Engineer: The target is the bacterial toxin Doc (death on curing): MNIVIAKLAQQEFNDSKEFYEIEQSGLGFRFEKEIENSLLRIKQFPNTWPIELGDVRHYFVHKFPYKILYSVQDDIILILAFAHQHRKPYYWIERINQKEE

The starting design is an 85-residue minibinder: MNIAILDQYELGHLRLILKTRRFIRSSKSEANKRTLSSALEVFEGEMSAREGNRTWQRSKDAGPAEFLRLASQGVAEFYAKKAAQ

Where do they meet?

Analyst: The binder's first strand pairs with the target's backbone from Ile3 to Lys7. Its first helix lies over target Val4, Ile76 and Leu78, reaching Gln73 and Asp74, while its third helix meets target Asn97 to Glu100. These structures and all binding effects, however plausible, are predictions rather than measurements.

Engineer: Binder Leu14 rests on target Val4 and Ile76. Does Leu14Phe weaken or strengthen the grip?

Analyst: It weakens the predicted grip. No reliable pose emerges, but the ring may be too bulky for this patch.

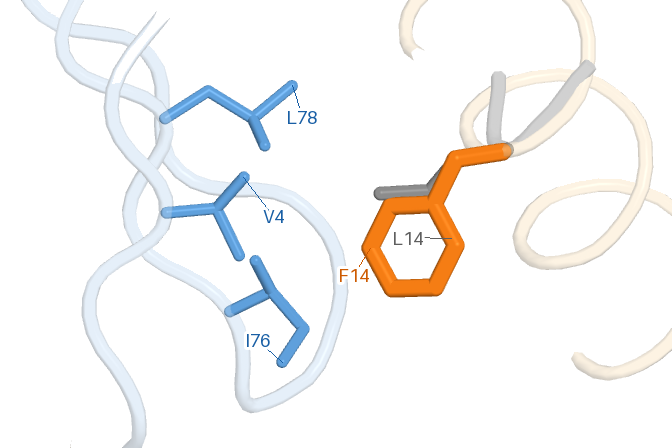
Leu14Phe near target Val4, Ile76 and Leu78, with the old side chain gray, the new one orange and target residues blue. These views use one predicted model apiece and draw its polar contacts as dashes; the discussion ignores those that don't recur across predictions.

Engineer: Binder Gln57 hydrogen-bonds to target Gln98's backbone and touches Lys99. Does Gln57Ser retain, exceed or fall short of the parent sequence's binding?

Analyst: It is predicted to fall short. Its placement is uncertain, though serine is probably too short to reach that backbone.

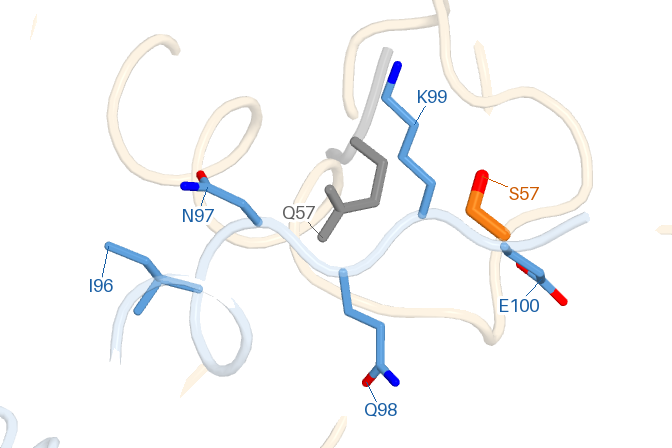
Gln57Ser laid onto the earlier pose, beside target Ile96 to Glu100.

Engineer: Binder Trp56 grazes target Ile96. Does the Trp56Phe mutant bind more tightly?

Analyst: Yes, in the prediction, so it becomes the parent sequence. Phe56 makes no lasting target contact, so the contacts don't explain the gain.

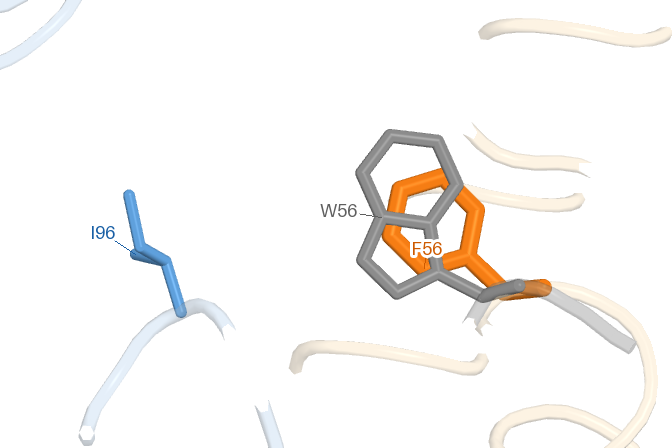
Trp56Phe beside target Ile96.

Engineer: Binder Ala4 pairs with the backbone of target Ile3 and Ile5, and binder Gln8 touches target Gln98. What happens to affinity with Ala4Tyr and Gln8Leu?

Analyst: Predicted affinity falls. Without a dependable structure, and with both changed together, neither can be singled out.

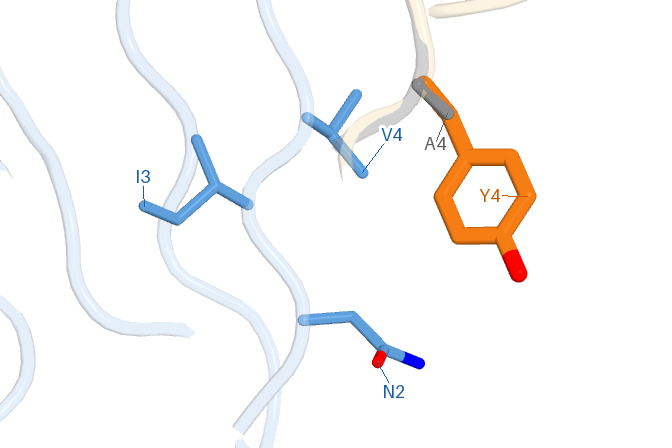
Ala4Tyr beside target Asn2, Ile3 and Val4.

Engineer: Binder Leu14 now touches target Val4, and binder Arg15 hydrogen-bonds to target Ile96's backbone. Do Leu14Phe and Arg15Lys weaken or strengthen the grip?

Analyst: They greatly weaken the modelled grip, leaving the pose unclear. Phenylalanine already hurts alone, and the shorter lysine may also miss the backbone bond.

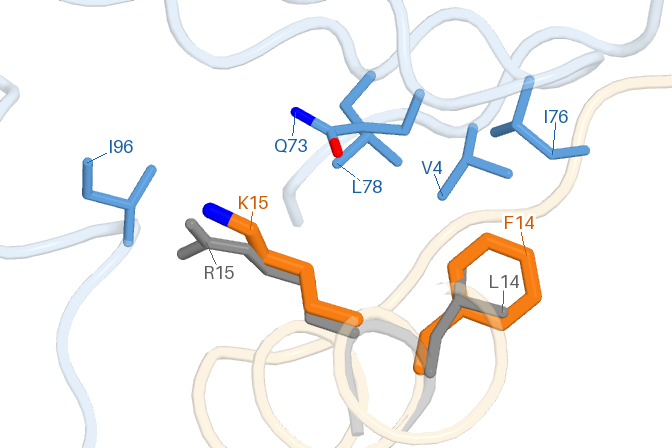
Leu14Phe and Arg15Lys near target Val4, Gln73, Ile76 and Ile96.

Engineer: Binder Leu6 covers target Val4 and pairs with the backbone of target Ile5 and Lys7. Does Leu6Glu retain, exceed or fall short of the parent's binding?

Analyst: It falls far short in the prediction, with no trustworthy pose. Burying a charge against valine is probably costly.

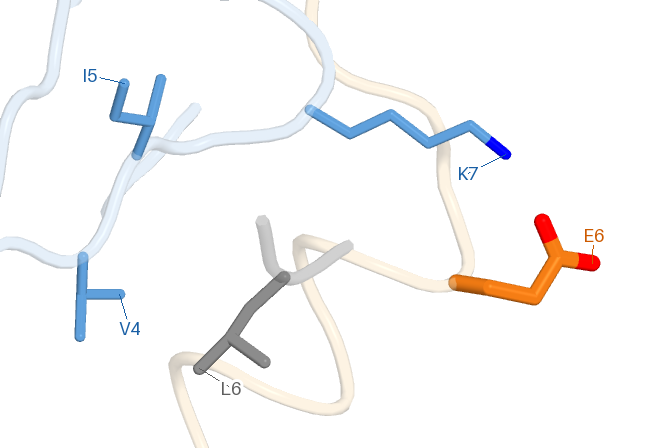
Leu6Glu laid onto the earlier pose, beside target Val4, Ile5 and Lys7.

Engineer: Binder Ile3 nestles against target Ile3 and Ile5. Does Ile3Leu bind more tightly?

Analyst: No, less tightly, as computed. The geometry is unresolved, but isoleucine branches next to the backbone, which may suit this strand better.

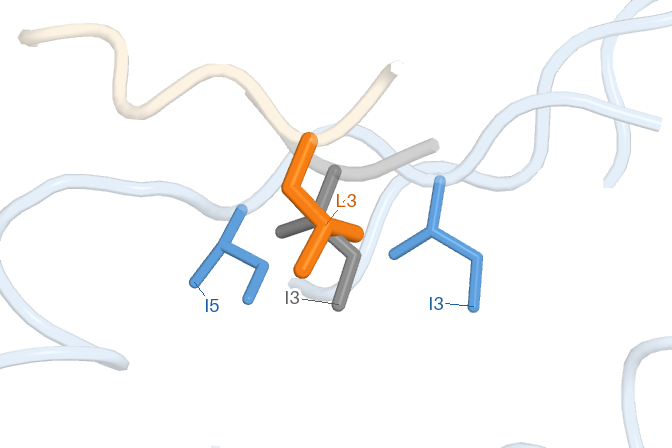
Ile3Leu beside target Ile3 and Ile5.

Engineer: Binder Tyr9 brushes target Glu101, and binder Arg15 bonds to target Ile96's backbone. What happens to affinity with Tyr9His and Arg15Leu?

Analyst: Predicted affinity rises sharply, and both join the parent sequence. His9 has no stable target contact, Leu15 lies against target Gln73, and binder Gln57 gains a bond to target Ile96's backbone. Leucine may suit this largely nonpolar face while freeing that backbone for Gln57, but neither substitution is tested alone.

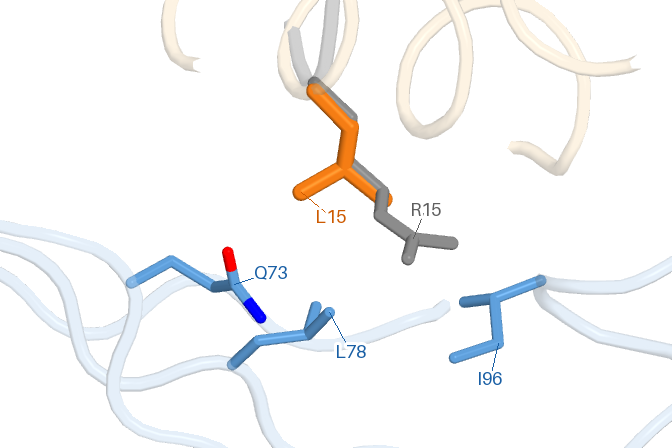
Arg15Leu near target Gln73, Leu78 and Ile96.

Engineer: Binder Gln57 now bonds to the backbone of both target Ile96 and Gln98. Does Gln57His weaken or strengthen the grip?

Analyst: It weakens the predicted grip severely. His57 holds no steady contact, the pose shifts, and binder Leu15 leaves target Gln73. New contacts, including binder Gln8's bond to target Arg95's backbone, apparently cannot replace the two lost bonds.

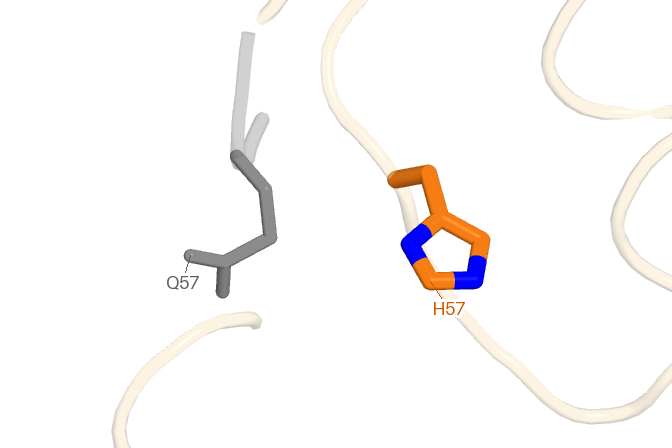
Gln57His with the old binder laid onto the new pose, and no target residue close enough to draw.

Engineer: Binder Ile5 lies against target Lys7 and Gln10, and binder Phe56 skims target Ile96. Does Ile5Thr with Phe56Arg retain, exceed or fall short of the parent's binding?

Analyst: It is predicted to fall far short, with no convincing placement. Both substitutions give up hydrophobic surface, and either could be responsible.

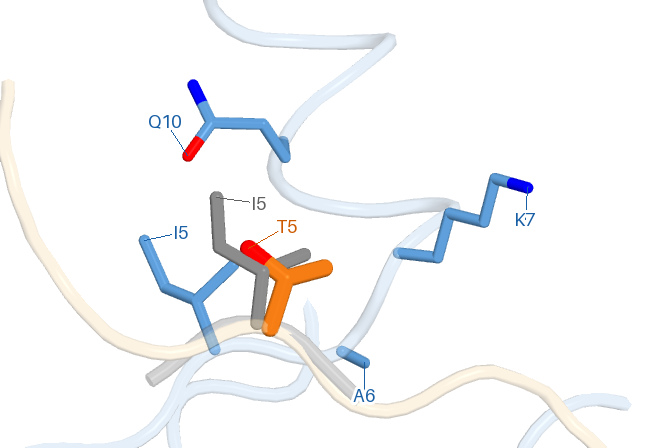
Ile5Thr beside target Ile5, Ala6, Lys7 and Gln10.

Engineer: Binder Leu11 touches target Leu78, and binder Gln57 has its two backbone bonds. Does the mutant with Leu11Tyr and Gln57Ser bind more tightly?

Analyst: No, far less tightly by prediction, and its pose is doubtful. Serine is already unfavorable alone, and tyrosine may add crowding.

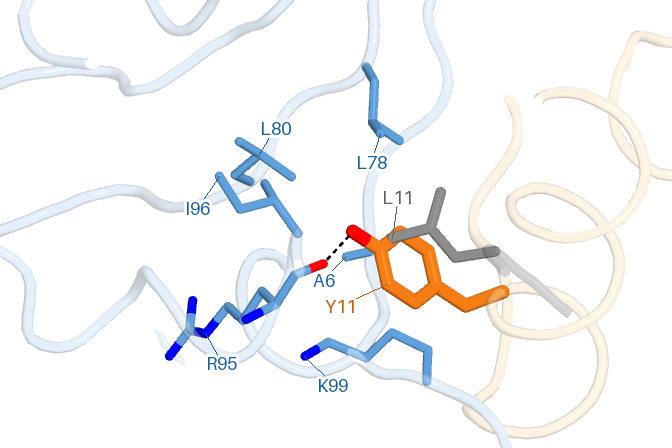
Leu11Tyr near target Ala6, Leu78, Leu80 and Arg95.

Engineer: Binder Ala4 pairs with target Ile3 and Ile5, and binder Leu18 touches target Ile76. What happens to affinity with Ala4Gly and Leu18Met?

Analyst: Computed affinity falls. Gly4 keeps only the bond to target Ile5, Met18 meets target Gln73 and Asp74, and binder Arg22 loses its salt bridge to that aspartate. Flexible glycine may loosen the strand, or methionine may disturb the bridge.

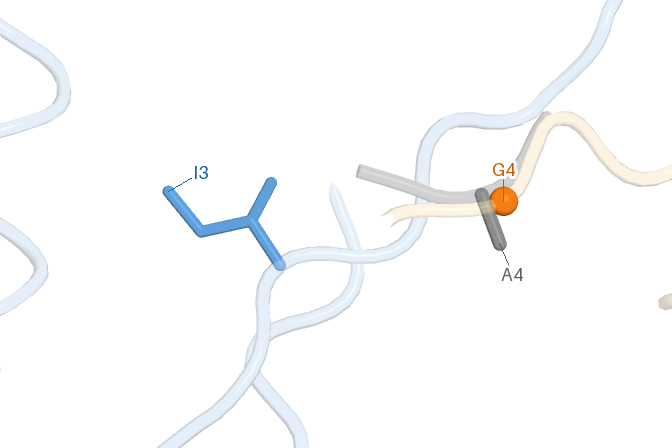
Ala4Gly beside target Ile3.

Engineer: Returning to binder Leu11 on target Leu78, does Leu11Gln weaken or strengthen the grip?

Analyst: It greatly weakens the expected grip. Gln11 still touches target Leu78 and bonds to target Arg95's backbone, and binder Arg58 gains a salt bridge to target Glu100. However, binder Gln57 loses its bond to target Ile96. A polar amide probably sits poorly in this hydrophobic spot.

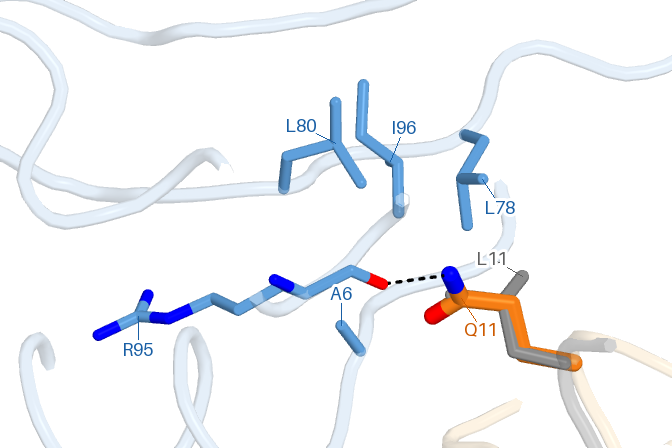
Leu11Gln near target Leu78, Arg95 and Ile96.

Engineer: Binder Gln57 holds the backbone of target Ile96 and Gln98. Does Gln57Tyr retain, exceed or fall short of the parent's binding?

Analyst: Its predicted binding falls far short. Tyr57 finds no lasting partner, binder Gln8 moves from target Gln98 to Arg95, and binder Leu15 loses target Gln73. Like serine and histidine, tyrosine seems unable to reproduce glutamine's bonding geometry.

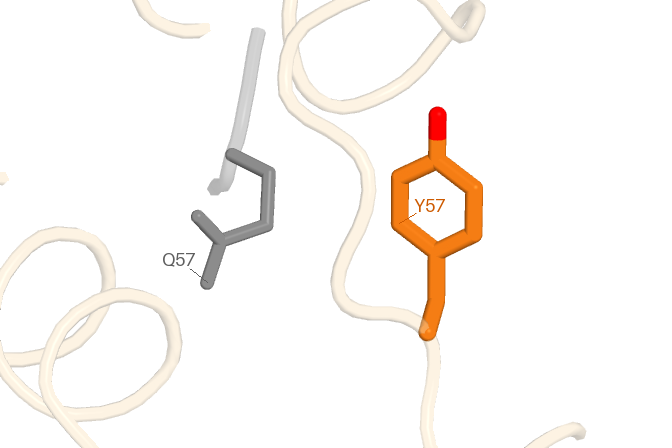
Gln57Tyr with the old binder laid onto the new pose, and no target residue near enough to show.

Engineer: Does Leu11Phe, again replacing the binder leucine on target Leu78, bind more tightly?

Analyst: No, less tightly, as modelled. The ring reaches target Val4, Ala6, Leu78 and Leu80, but binder Leu15, Arg22 and Gln57 lose their links to target Gln73, Asp74 and Ile96, respectively. Extra bulk here probably spoils the fit elsewhere.

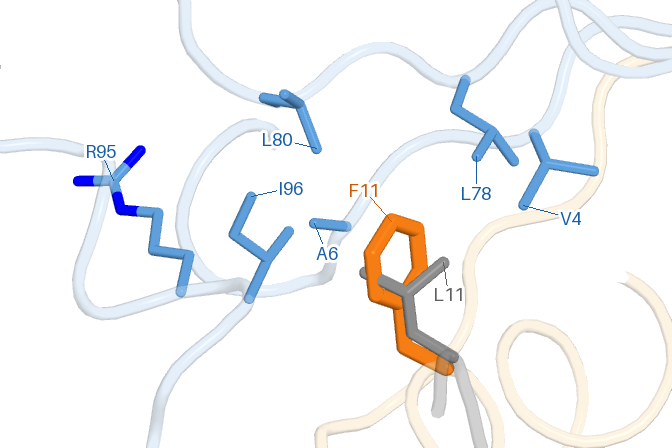
Leu11Phe near target Val4, Ala6, Leu78 and Leu80.

Engineer: Binder Met1 leans on target Ile3, Leu39 and Leu40. What happens to affinity with Met1Gln?

Analyst: Predicted affinity holds about steady, and the parent sequence keeps methionine. Gln1 only grazes target Lys43, while binder Arg58 gains a salt bridge to target Glu100. The terminal packing may matter little, or the bridge may offset its loss.

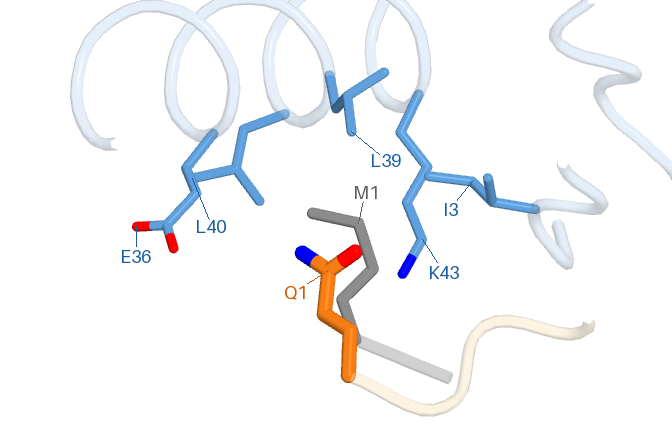
Met1Gln near target Ile3, Leu39, Leu40 and Lys43.

Engineer: Binder Leu11 still sits on target Leu78. Does Leu11Ile weaken or strengthen the grip?

Analyst: It strengthens the predicted grip and enters the parent sequence. Ile11 touches target Ala6 as well as Leu78. Its branching seems to improve the fit without an aromatic ring's bulk or glutamine's polarity.

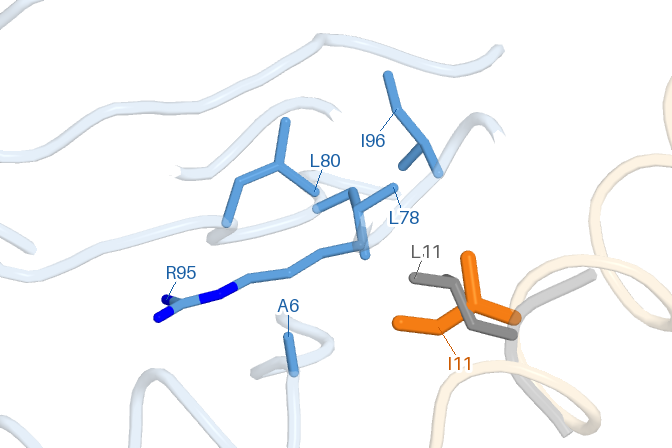
Leu11Ile near target Ala6, Leu78 and Leu80.

Engineer: Binder Leu6 covers target Val4 within the strand pairing, and binder Lys60 touches target Asn97. Does Leu6Gln with Lys60Thr retain, exceed or fall short of the parent's binding?

Analyst: It is computed to fall far short, with no reliable structure. As with glutamate, polarity at binder position 6 is a plausible cause, though Lys60Thr may contribute.

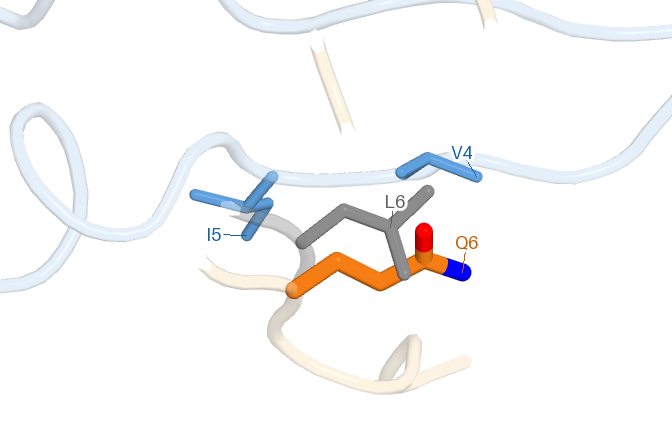
Leu6Gln beside target Val4 and Ile5.

Engineer: Binder Ile5 contacts target Lys7 and Gln10. Does Ile5Arg bind more tightly?

Analyst: No, it is expected to bind less tightly. Arg5 touches and hydrogen-bonds to target Gln10 but leaves Lys7, and binder Asn2 loses its backbone bond to target Ile3. A positive charge near that lysine, or the loss of strand-favoring branching, may unsettle the pairing.

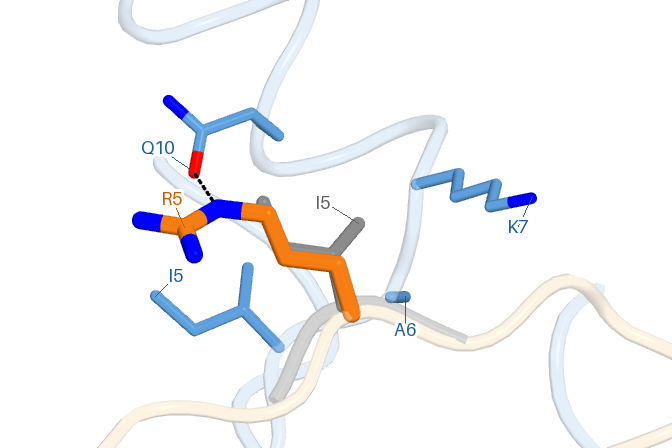
Ile5Arg beside target Ile5, Ala6, Lys7 and Gln10.

Engineer: Which design ranks best overall?

Analyst: The one carrying Tyr9His, Leu11Ile, Arg15Leu and Trp56Phe, predicted to bind far better than the start: MNIAILDQHEIGHLLLILKTRRFIRSSKSEANKRTLSSALEVFEGEMSAREGNRTFQRSKDAGPAEFLRLASQGVAEFYAKKAAQ

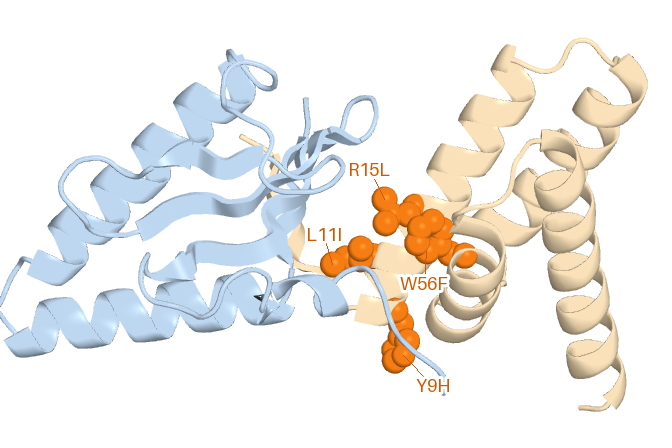
The final complex, with the target pale blue, the binder pale orange and side chains that differ from the start as orange spheres.

Engineer: What does this target want from a binder?

Analyst: The predictions favor a hydrophobic strand paired with the target's own. Binder Ile3 meets target Ile3 and Ile5, binder Ile5 meets target Lys7 and Gln10, and binder Leu6 covers target Val4.

On the binder's first helix, they favor medium-sized aliphatic side chains: Ile11 against target Ala6 and Leu78, and Leu14 against target Ile76. Binder Leu15 and Leu18 lie against target Gln73, though their support comes only from paired substitutions. Binder Arg22 and Arg25 form salt bridges with target Asp74, but neither is varied.

On the third helix, they favor Gln57, whose amide bonds to the backbone of target Ile96 and Gln98. Phenylalanine outranks tryptophan at binder position 56 for unclear reasons.

In the binder, they argue against aromatic rings at 11 and 14, polar side chains at 5, 6 and 11, and serine, histidine or tyrosine at 57. An added contact is no assurance of better predicted binding when it costs the strand pairing or Gln57's bonds.